Q: A tyrosine stands out at this site, beside an exposed strand of the target, a marine proteobacterial sortase. How do edits to a 92-residue minibinder fare there?

Target: MLRALILVLIITGVWQLTSGSWIWVKAMLAQRLLEYSWQQLHLSKTPQKPWPWADTYATARLRVPSLEVDQIVLAGDSGRTLAFGPGHNSGSASPGTAGLSIISGHRDTHFRFLQMLEIGHHIQLHTKEGSANYQVSRVEVVDSSQTSIADRSEDPGLLLVTCYPFDSIAGGGPLRYLVWADGVDHLNSKPPNKLL

Starting binder: QPRTRRISQSPDGTTRTLTIDALPLDDARRIWRALLRMHAELAAKYPDVTLRASIEPDGDGRGPATRFEFNSDDPDALAAADAYFRRLARSV

The two are predicted to dock like this:
């Protein structure tokens, strides 16, 4: 009877350890499949789901060289999508194109670095069309209930959005941290540098 | 350009705005971080307070502009925001 109890405890302990390790393996596998999805988009110009039942796919790659940030951006900004990476708002301009592209991410994971972004920092988006370069021009904290983000400019722009404050344990606050970046290469127009 | 420090309110009296022009960018970043900390204290006491805050290059070429807006229907929250703004304006 004692030996059977000891065996049950050992089996339960092994099951708990393998369950925890499996979560890490699944997370690592998911990131590798997202890398593959992005590579296929870049090579074939056709979106590829990272797994057959995914409701998202890689649409861009976000880099911030000064902060050593390199993240795959996913189509859509649902809560499920944002668990895997930053998500592109489908109602905004496609990444790297004319108009304002809006990308959201979680403040405690993928977009925690937004608090380190400063005016003048460079942001790169790599898409199936090529690379787009942006420079941070404005940082804001806004109440999402008061602010309608509507940009009628045809100039290329990027908006990175996360919840604020960064240190809050309580979720669901109305405040958003916004990082605005302007297109440096002006993907639809390329005015000369007046200092040249 | 001389630095300007301006505290203003909206016509309906529910918003207080601090604007500081012509700060060097590093000073503007330092003040930005200080104001975000002050806002965390204010929001803990007055949960209905909303914030719009920005740091951006001045489009007129006068240098960076720092702008902080607090909005509330609570007169005590607005008075607390005024106190933070006056303290912050003196620090620059």
């Amino acid at each position: 009877m004692l030996r059977a109890l000891i065996l049950v405890l050992i089996i339960t302990g092994v099951w708990q350890l393998t369950s925890g390790s499996w979560i890490w393996v699944k997370a690592m596998l998911a990131q590798r499949l997202l890398e593959y999805s992005w590579q296929q988009l870049h090579l074939s110009k056709t979106p590829q789901k990272p797994w057959p039942w995914a409701d998202t796919y890689a649409t861009a790659r976000l880099r911030v060289p000064s902060l050593e940030v390199d993240q795959i951006v996913l189509a859509g900004d649902s809560g499920r999508t944002l668990a895997f990476g930053p998500g592109h708002n489908s109602g905004s301009a496609s990444p790297g194109t004319a108009g304002l592209s809006i990308i959201s991410g979680h403040r405690d994971t993928h977009f925690r670095f937004l608090q380190m972004l400063e005016i003048g920092h460079h942001i790169q988006l790599h898409t199936k069309e090529g690379s787009a370069n942006y420079q941070v021009s404005r940082v804001e904290v806004v109440d999402s209930s008061q602010t309608s983000i509507a940009d009628r400019s045809e100039d290329p722009g990027l908006l990175l959005v996360t919840c604020y404050p960064f240190d809050s344990i309580a979720g669901g606050g109305p405040l958003r941290y916004l990082v605005w970046a302007d297109g440096v290469d002006h993907l639809n127009s390329k005015p000369p540098n007046k200092l040249l | 350009q001389p630095r300007t420090r301006r505290i203003s309110q909206s016509p309906d009296g529910t918003t207080r705005t601090l604007t500081i022009d012509a700060l060097p960018l590093d000073d503007a970043r330092r003040i930005w971080r200080a104001l975000l900390r002050m806002h965390a204290e204010l929001a803990a006491k007055y949960p209905d307070v909303t914030l719009r805050a920005s740091i951006e290059p001045d489009g007129d070429g006068r240098g960076p502009a720092t702008r902080f807006e607090f909005n509330s229907d609570d007169p005590d929250a607005l008075a607390a925001a005024d106190a933070y703004f006056r303290r912050l304006a003196r620090s620059v």

A: Every structure and binding effect here is a model's prediction, not an experimental finding. That tyrosine is Tyr177. Residues numbered above 100 are the target's, and the rest are the binder's. The binder presents its first helix and third strand, and each variant is compared with the parent sequence, the best so far.

Q: Thr50 rests against Asp143, and Ala53 shares a backbone hydrogen bond with Val141. What does p.Thr50Lys + p.Ala53Val do?

A: It ranks worse and yields no reliable binding arrangement. Either edit could be disturbing the strand pairing.

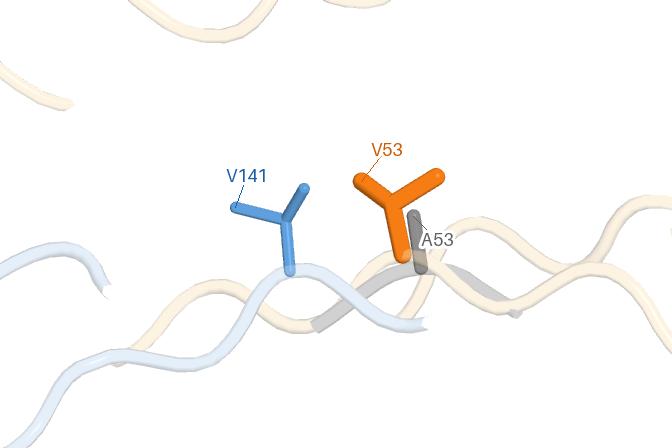
Position 53 in p.Ala53Val beside Val141, with the old side chain gray, the new one orange and target residues blue. Here and below, any dashes link polar atoms that lie close in one sampled model; the text counts only contacts that most of the models share.

Q: And p.Ala53Ile alone, at that same partner of Val141?

A: This also ranks worse, with the binder's placement uncertain. A side chain that branches next to the backbone may fit poorly here.

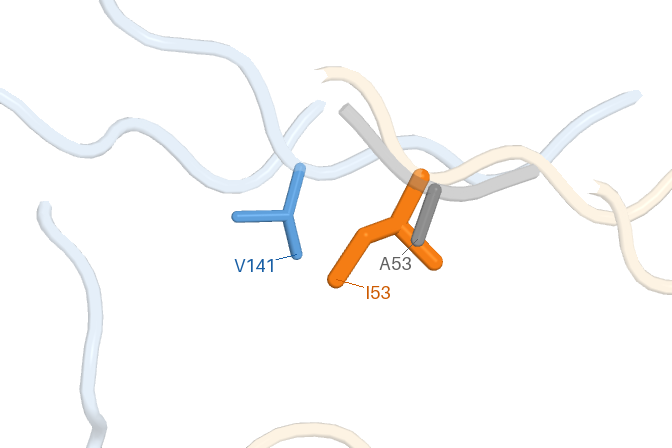
The p.Ala53Ile edit beside Val141.

Q: Leu51 contacts Val141 and bonds to the Asp143 backbone, while Pro57 grazes Ile119 and Ser137. What about p.Leu51Met + p.Pro57Val?

A: The pair is predicted to strengthen binding greatly and becomes the parent sequence. Met51 keeps only the Val141 contact. Val57 settles against Ile119 and Ser137, bonding to the latter's backbone. Valine supplies the backbone NH that proline lacks, plausibly extending the pairing, though neither edit is isolated.

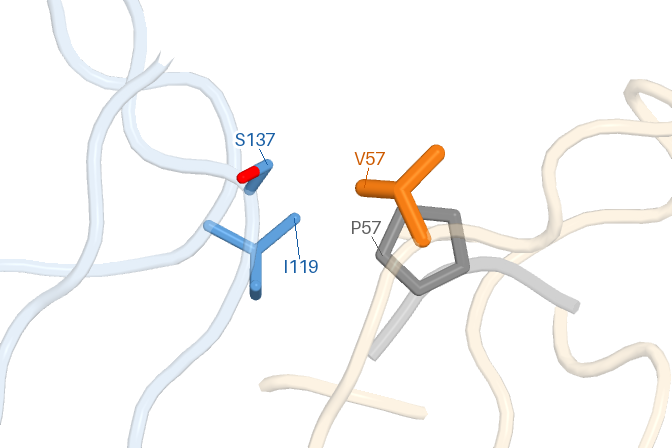
The p.Pro57Val edit with Ile119 and Ser137.

Q: Next is p.Asp48Gly + p.Ile55Val + p.Pro64Thr. Of these residues, only Ile55 steadily meets the target, touching Ile119 and Val139 and pairing with the Val139 backbone.

A: The variant ranks better, and all three edits carry forward. Gly48 brushes Asp143, and Thr64 stays clear. The strand slides, so Val55 pairs with Ser137 and Met51 with Val141, while His39 gains contact with Val141. This new alignment may explain the gain.

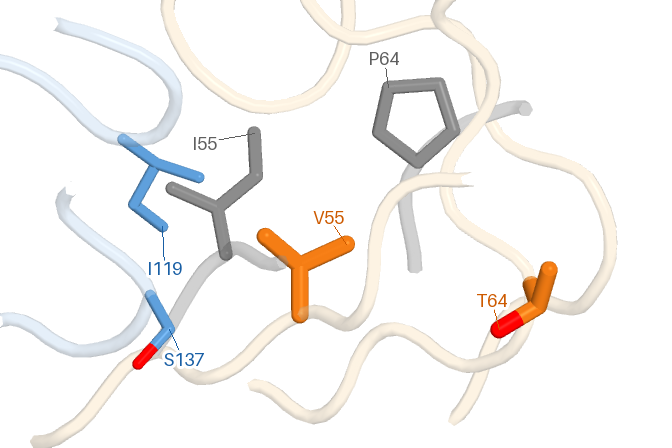
The p.Ile55Val and p.Pro64Thr edits with Ile119 and Ser137, the old binder overlaid on the new pose.

Q: Arg29 and Arg33 form salt bridges with Glu118, and Arg29 also bonds to the Ile119 backbone. Met51 pairs with Val141. How does p.Arg29Val + p.Arg33Lys + p.Met51Trp fare?

A: It is predicted to weaken binding. Lys33 keeps its bridge, and Trp51 lies against Val141 and Tyr164 as the binder moves. Val29 still touches Glu118, but lacking charge or a side-chain donor, it loses arginine's polar bonds, a likely cost.

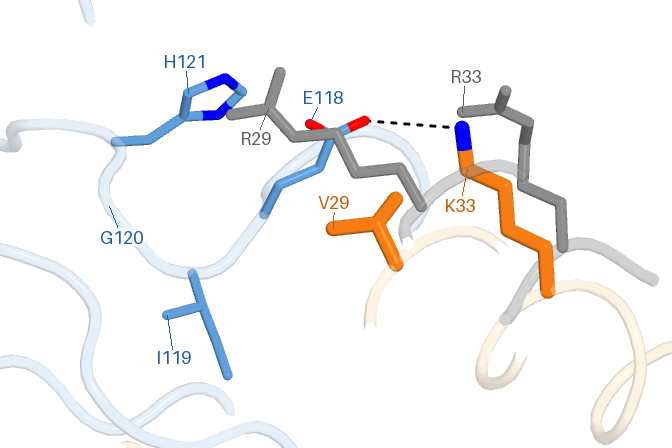
The p.Arg29Val and p.Arg33Lys edits near Glu118 and Ile119.

Q: What of p.Arg33Asn + p.His39Ala, where Arg33 bridges to Glu118 and His39 leans on Val141 and Tyr164?

A: That ranks worse. The binder repositions, and neither new residue holds a steady contact. Both are probably too short, and asparagine offers the acid no opposite charge.

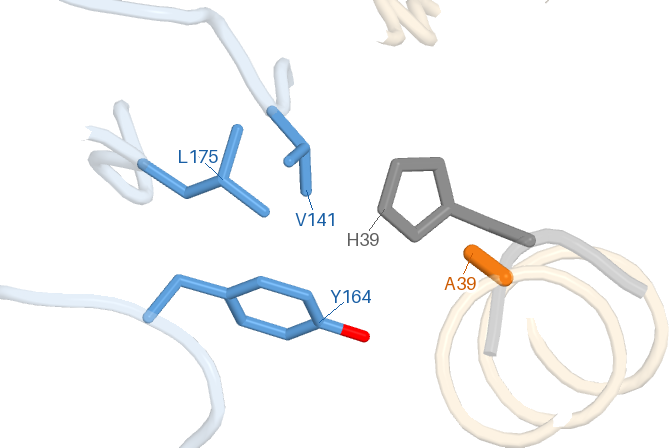
The p.His39Ala edit with Val141, Tyr164 and Leu175.

Q: Take p.Arg33Tyr + p.His39Thr + p.Arg52Asn, changing those same residues plus Arg52, which touches Glu140 and Arg138 and sits near Arg152.

A: Predicted binding weakens sharply. Tyr33 bonds to the Gln115 backbone, Thr39 only skims Val141, and Asn52 retains Glu140. Any relief from neighboring positive charges seems outweighed by the lost Glu118 bridge and the backbone bonds to Ile119 and Ser137 that vanish as the binder moves.

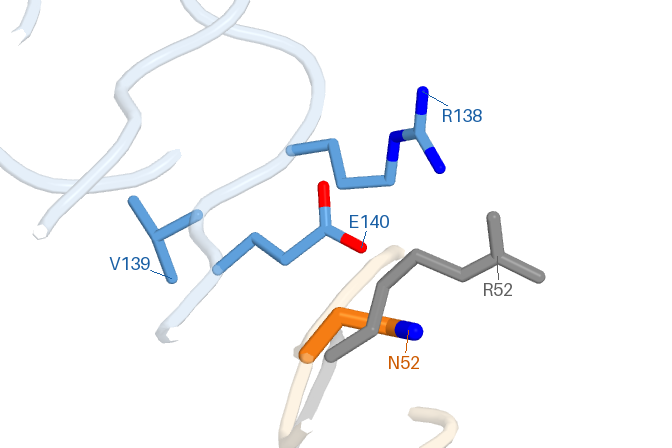
The p.Arg52Asn edit with Arg138, Val139 and Glu140.

Q: Leu25 lightly meets Ile119 and Gly120, and Val92 has no steady partner. What happens with p.Leu25Pro + p.Val92Leu?

A: The ranking is worse. Neither new residue engages the target, and Arg29, Trp32 and Arg33 all lose interactions. Proline may unsettle the helix carrying them.

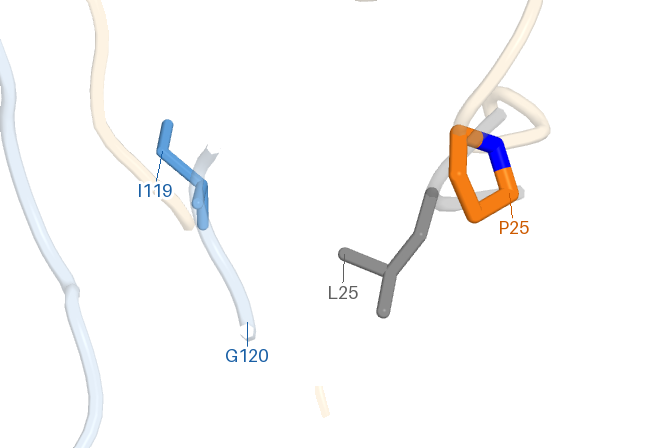
The p.Leu25Pro edit near Ile119 and Gly120.

Q: Trp32 lies across Val139, Glu140 and Tyr177, hydrogen bonding to that tyrosine. Met51 pairs with Val141, and Val55 touches Ile119 and pairs with Ser137. What about p.Trp32Leu + p.Met51Gln + p.Val55Ala?

A: It ranks far worse. Leu32 reaches only Val139, Gln51 makes glancing contacts, and Ala55 leaves Ile119, pairing with Val139 instead. Smaller side chains at 32 and 55 probably leave hydrophobic surface uncovered.

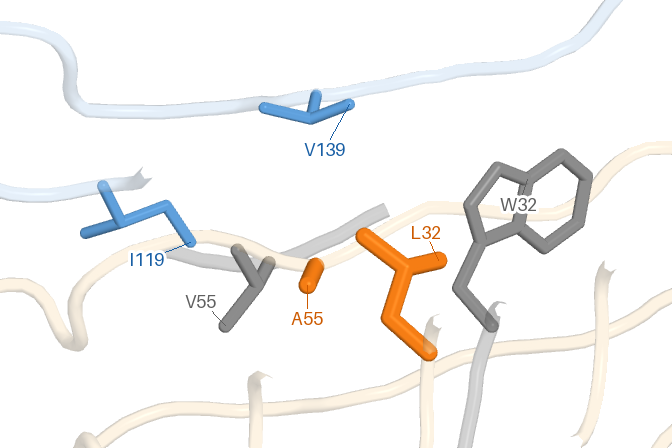
The p.Val55Ala and p.Trp32Leu edits with Ile119 and Val139, the old binder overlaid on the new pose.

Q: Leu36 sits against Tyr164 and Tyr177, Arg52 against Arg138 and Glu140, and Ala53 now pairs with Val139. How does p.Leu36Lys + p.Arg52Lys + p.Ala53Pro do?

A: A large weakening of binding is predicted, and no dependable placement emerges. Putting a charged lysine against the aromatic rings could be costly, but the edits are confounded.

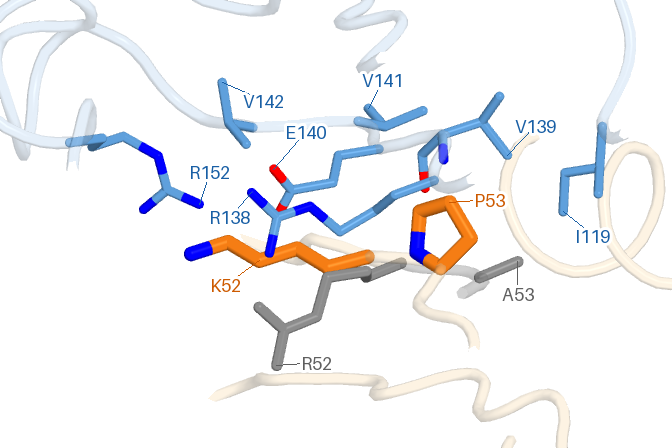
The p.Arg52Lys and p.Ala53Pro edits near Arg138 through Val142, the variant overlaid on the earlier pose.

Q: And p.Ala53Pro by itself, replacing that partner of Val139?

A: It ranks better and joins the parent sequence. Pro53 nestles against Val141 and bonds to its backbone, necessarily through proline's carbonyl. Val55 pairs with Val139 again, and Ser54 meets Glu140. The compact, rigid ring may favor this alignment. The previous loss therefore likely involves one or both lysines.

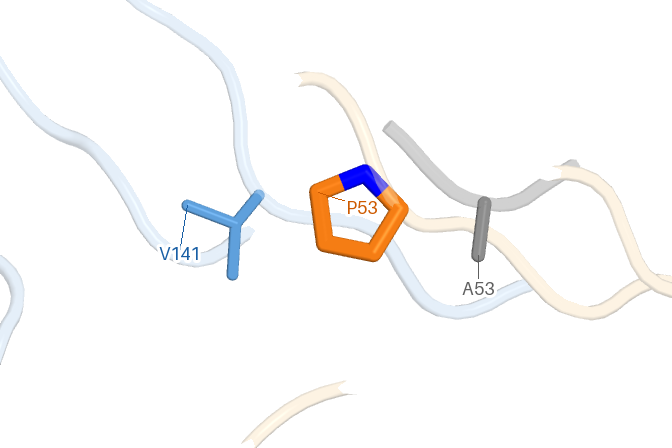
The p.Ala53Pro edit beside Val141, the old binder overlaid on the new pose.

Q: Val57 touches and pairs with Ser137, while Gly61, in a loop, has no steady contact. What does p.Val57Phe + p.Gly61Met bring?

A: A far worse ranking. Phe57 keeps the backbone bond and touches Ile119, and Met61 reaches Gln135, but Arg52 leaves Val142 and Ser54 leaves Glu140. Added bulk or lost loop flexibility may disturb the strand.

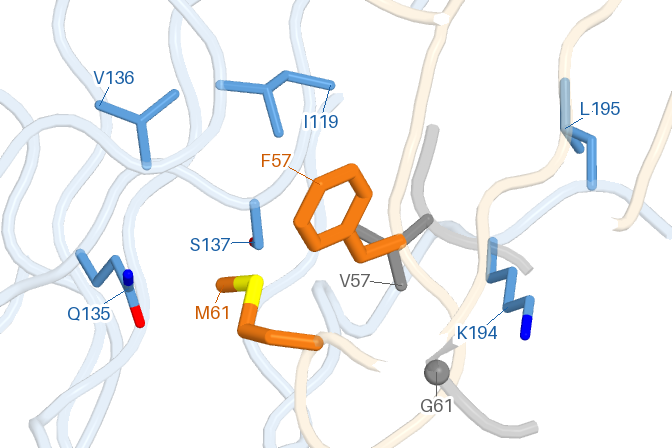
The p.Val57Phe and p.Gly61Met edits near Ile119, Gln135 and Ser137.

Q: Consider p.His39Thr + p.Val57Ile + p.Asp60Ile. His39 now just brushes Val141, Tyr164 and Leu175, Val57 pairs with Ser137, and Asp60 has no steady partner.

A: Binding is predicted to weaken greatly. The binder docks differently, with Thr39 out of contact, Ile57 against Ser144, Arg176 and Leu178, and Ile60 against Val161 and Arg176. The extra hydrophobic surface may encourage this alternative placement.

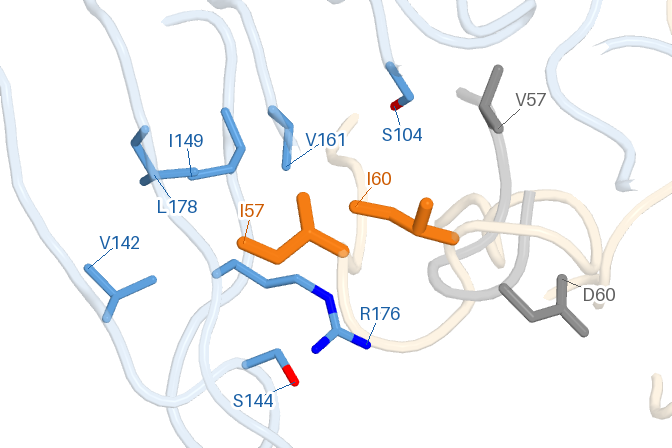
The p.Val57Ile and p.Asp60Ile edits near Ser144, Val161, Arg176 and Leu178, the old binder overlaid on the new pose.

Q: Trp32 spans Val139 through Val141 and bonds to Tyr177, and Leu36 touches Tyr164. What about p.Trp32Phe + p.Leu36Met?

A: This ranks far worse. Phe32 keeps only Val139, Met36 loses Tyr164, and Arg52 loses its salt bridge with Glu140. Phenylalanine, like leucine, lacks tryptophan's breadth and ring NH, which probably contributes.

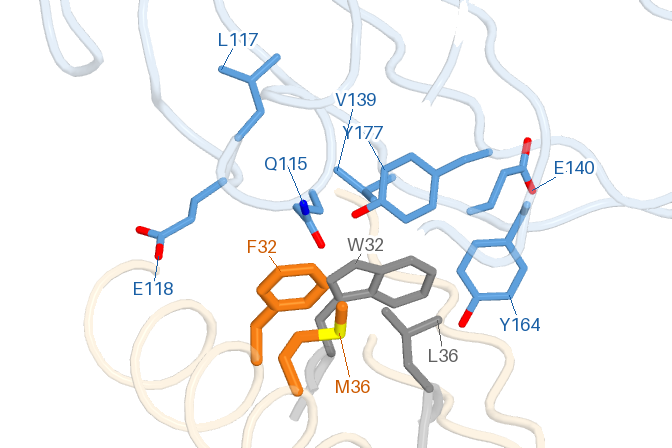
The p.Trp32Phe and p.Leu36Met edits near Val139, Glu140, Tyr164 and Tyr177.

Q: Neither Asp58 nor Gly61 steadily touches the target. How does p.Asp58Tyr + p.Gly61Phe fare?

A: Predicted binding is much weaker. Neither ring finds a partner, so direct contacts cannot explain it. The binder moves, parting Trp32 from Val141 and breaking the Arg52 bridge to Glu140, perhaps because the loop changes shape.

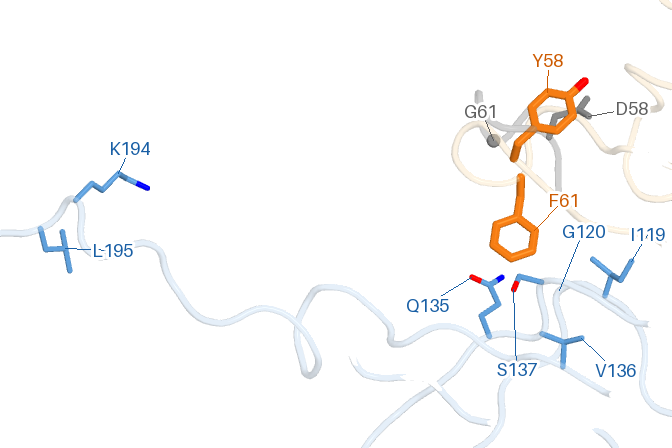
The p.Gly61Phe and p.Asp58Tyr edits, with Ile119, Gln135 and Ser137 drawn.

Q: Glu56 forms a salt bridge with Arg138, and Gly59 has no steady contact. What does p.Glu56Gln + p.Gly59Gln do?

A: It ranks far worse, without a trustworthy docked structure. Glutamine removes the charge complementing Arg138, although losing the loop glycine could also matter.

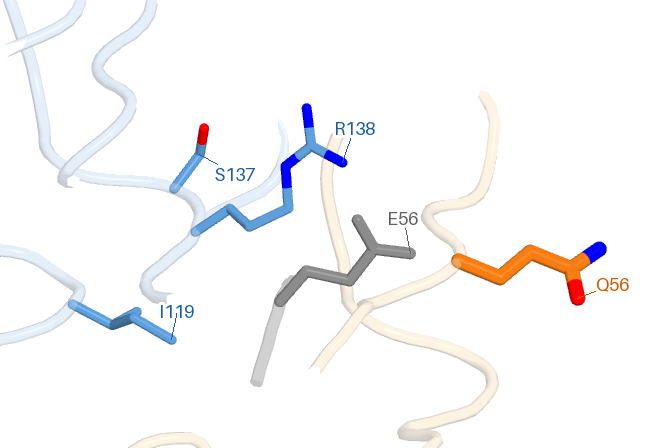
The p.Glu56Gln edit near Ile119, Ser137 and Arg138, the variant overlaid on the earlier pose.

Q: Which design ranks best overall?

A: The one carrying p.Asp48Gly + p.Leu51Met + p.Ala53Pro + p.Ile55Val + p.Pro57Val + p.Pro64Thr. It ranks far better than the start, and its interface is predicted with confidence.

Best binder: QPRTRRISQSPDGTTRTLTIDALPLDDARRIWRALLRMHAELAAKYPGVTMRPSVEVDGDGRGTATRFEFNSDDPDALAAADAYFRRLARSV

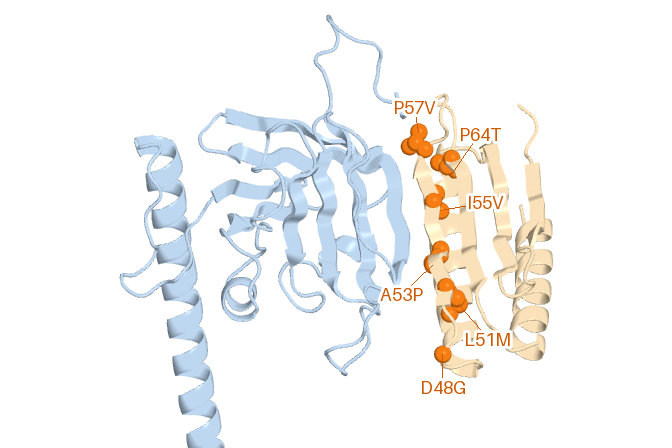
The final complex, with the target pale blue, the binder pale orange and side chains differing from the start as orange spheres.

Q: What does this target want from a binder?

A: The predictions favor a strand with compact nonpolar residues, Pro53, Val55 and Val57, pairing along the target's Val141, Val139 and Ser137. Opposite charges complete it, with Glu56 meeting Arg138 and Arg52 meeting Glu140. On the helix, they favor Trp32's broad, hydrogen-bonding ring against Tyr177, hydrophobic Leu36 and Leu25 against Tyr164 and Ile119, and positive Arg29 at Glu118.

They disfavor isoleucine at 53. With less certainty, because the edits come in groups, they also disfavor shrinking Trp32, neutralizing the salt bridges, placing proline at 25 or lysine at 36, and adding bulk at 57 or in the loop after it.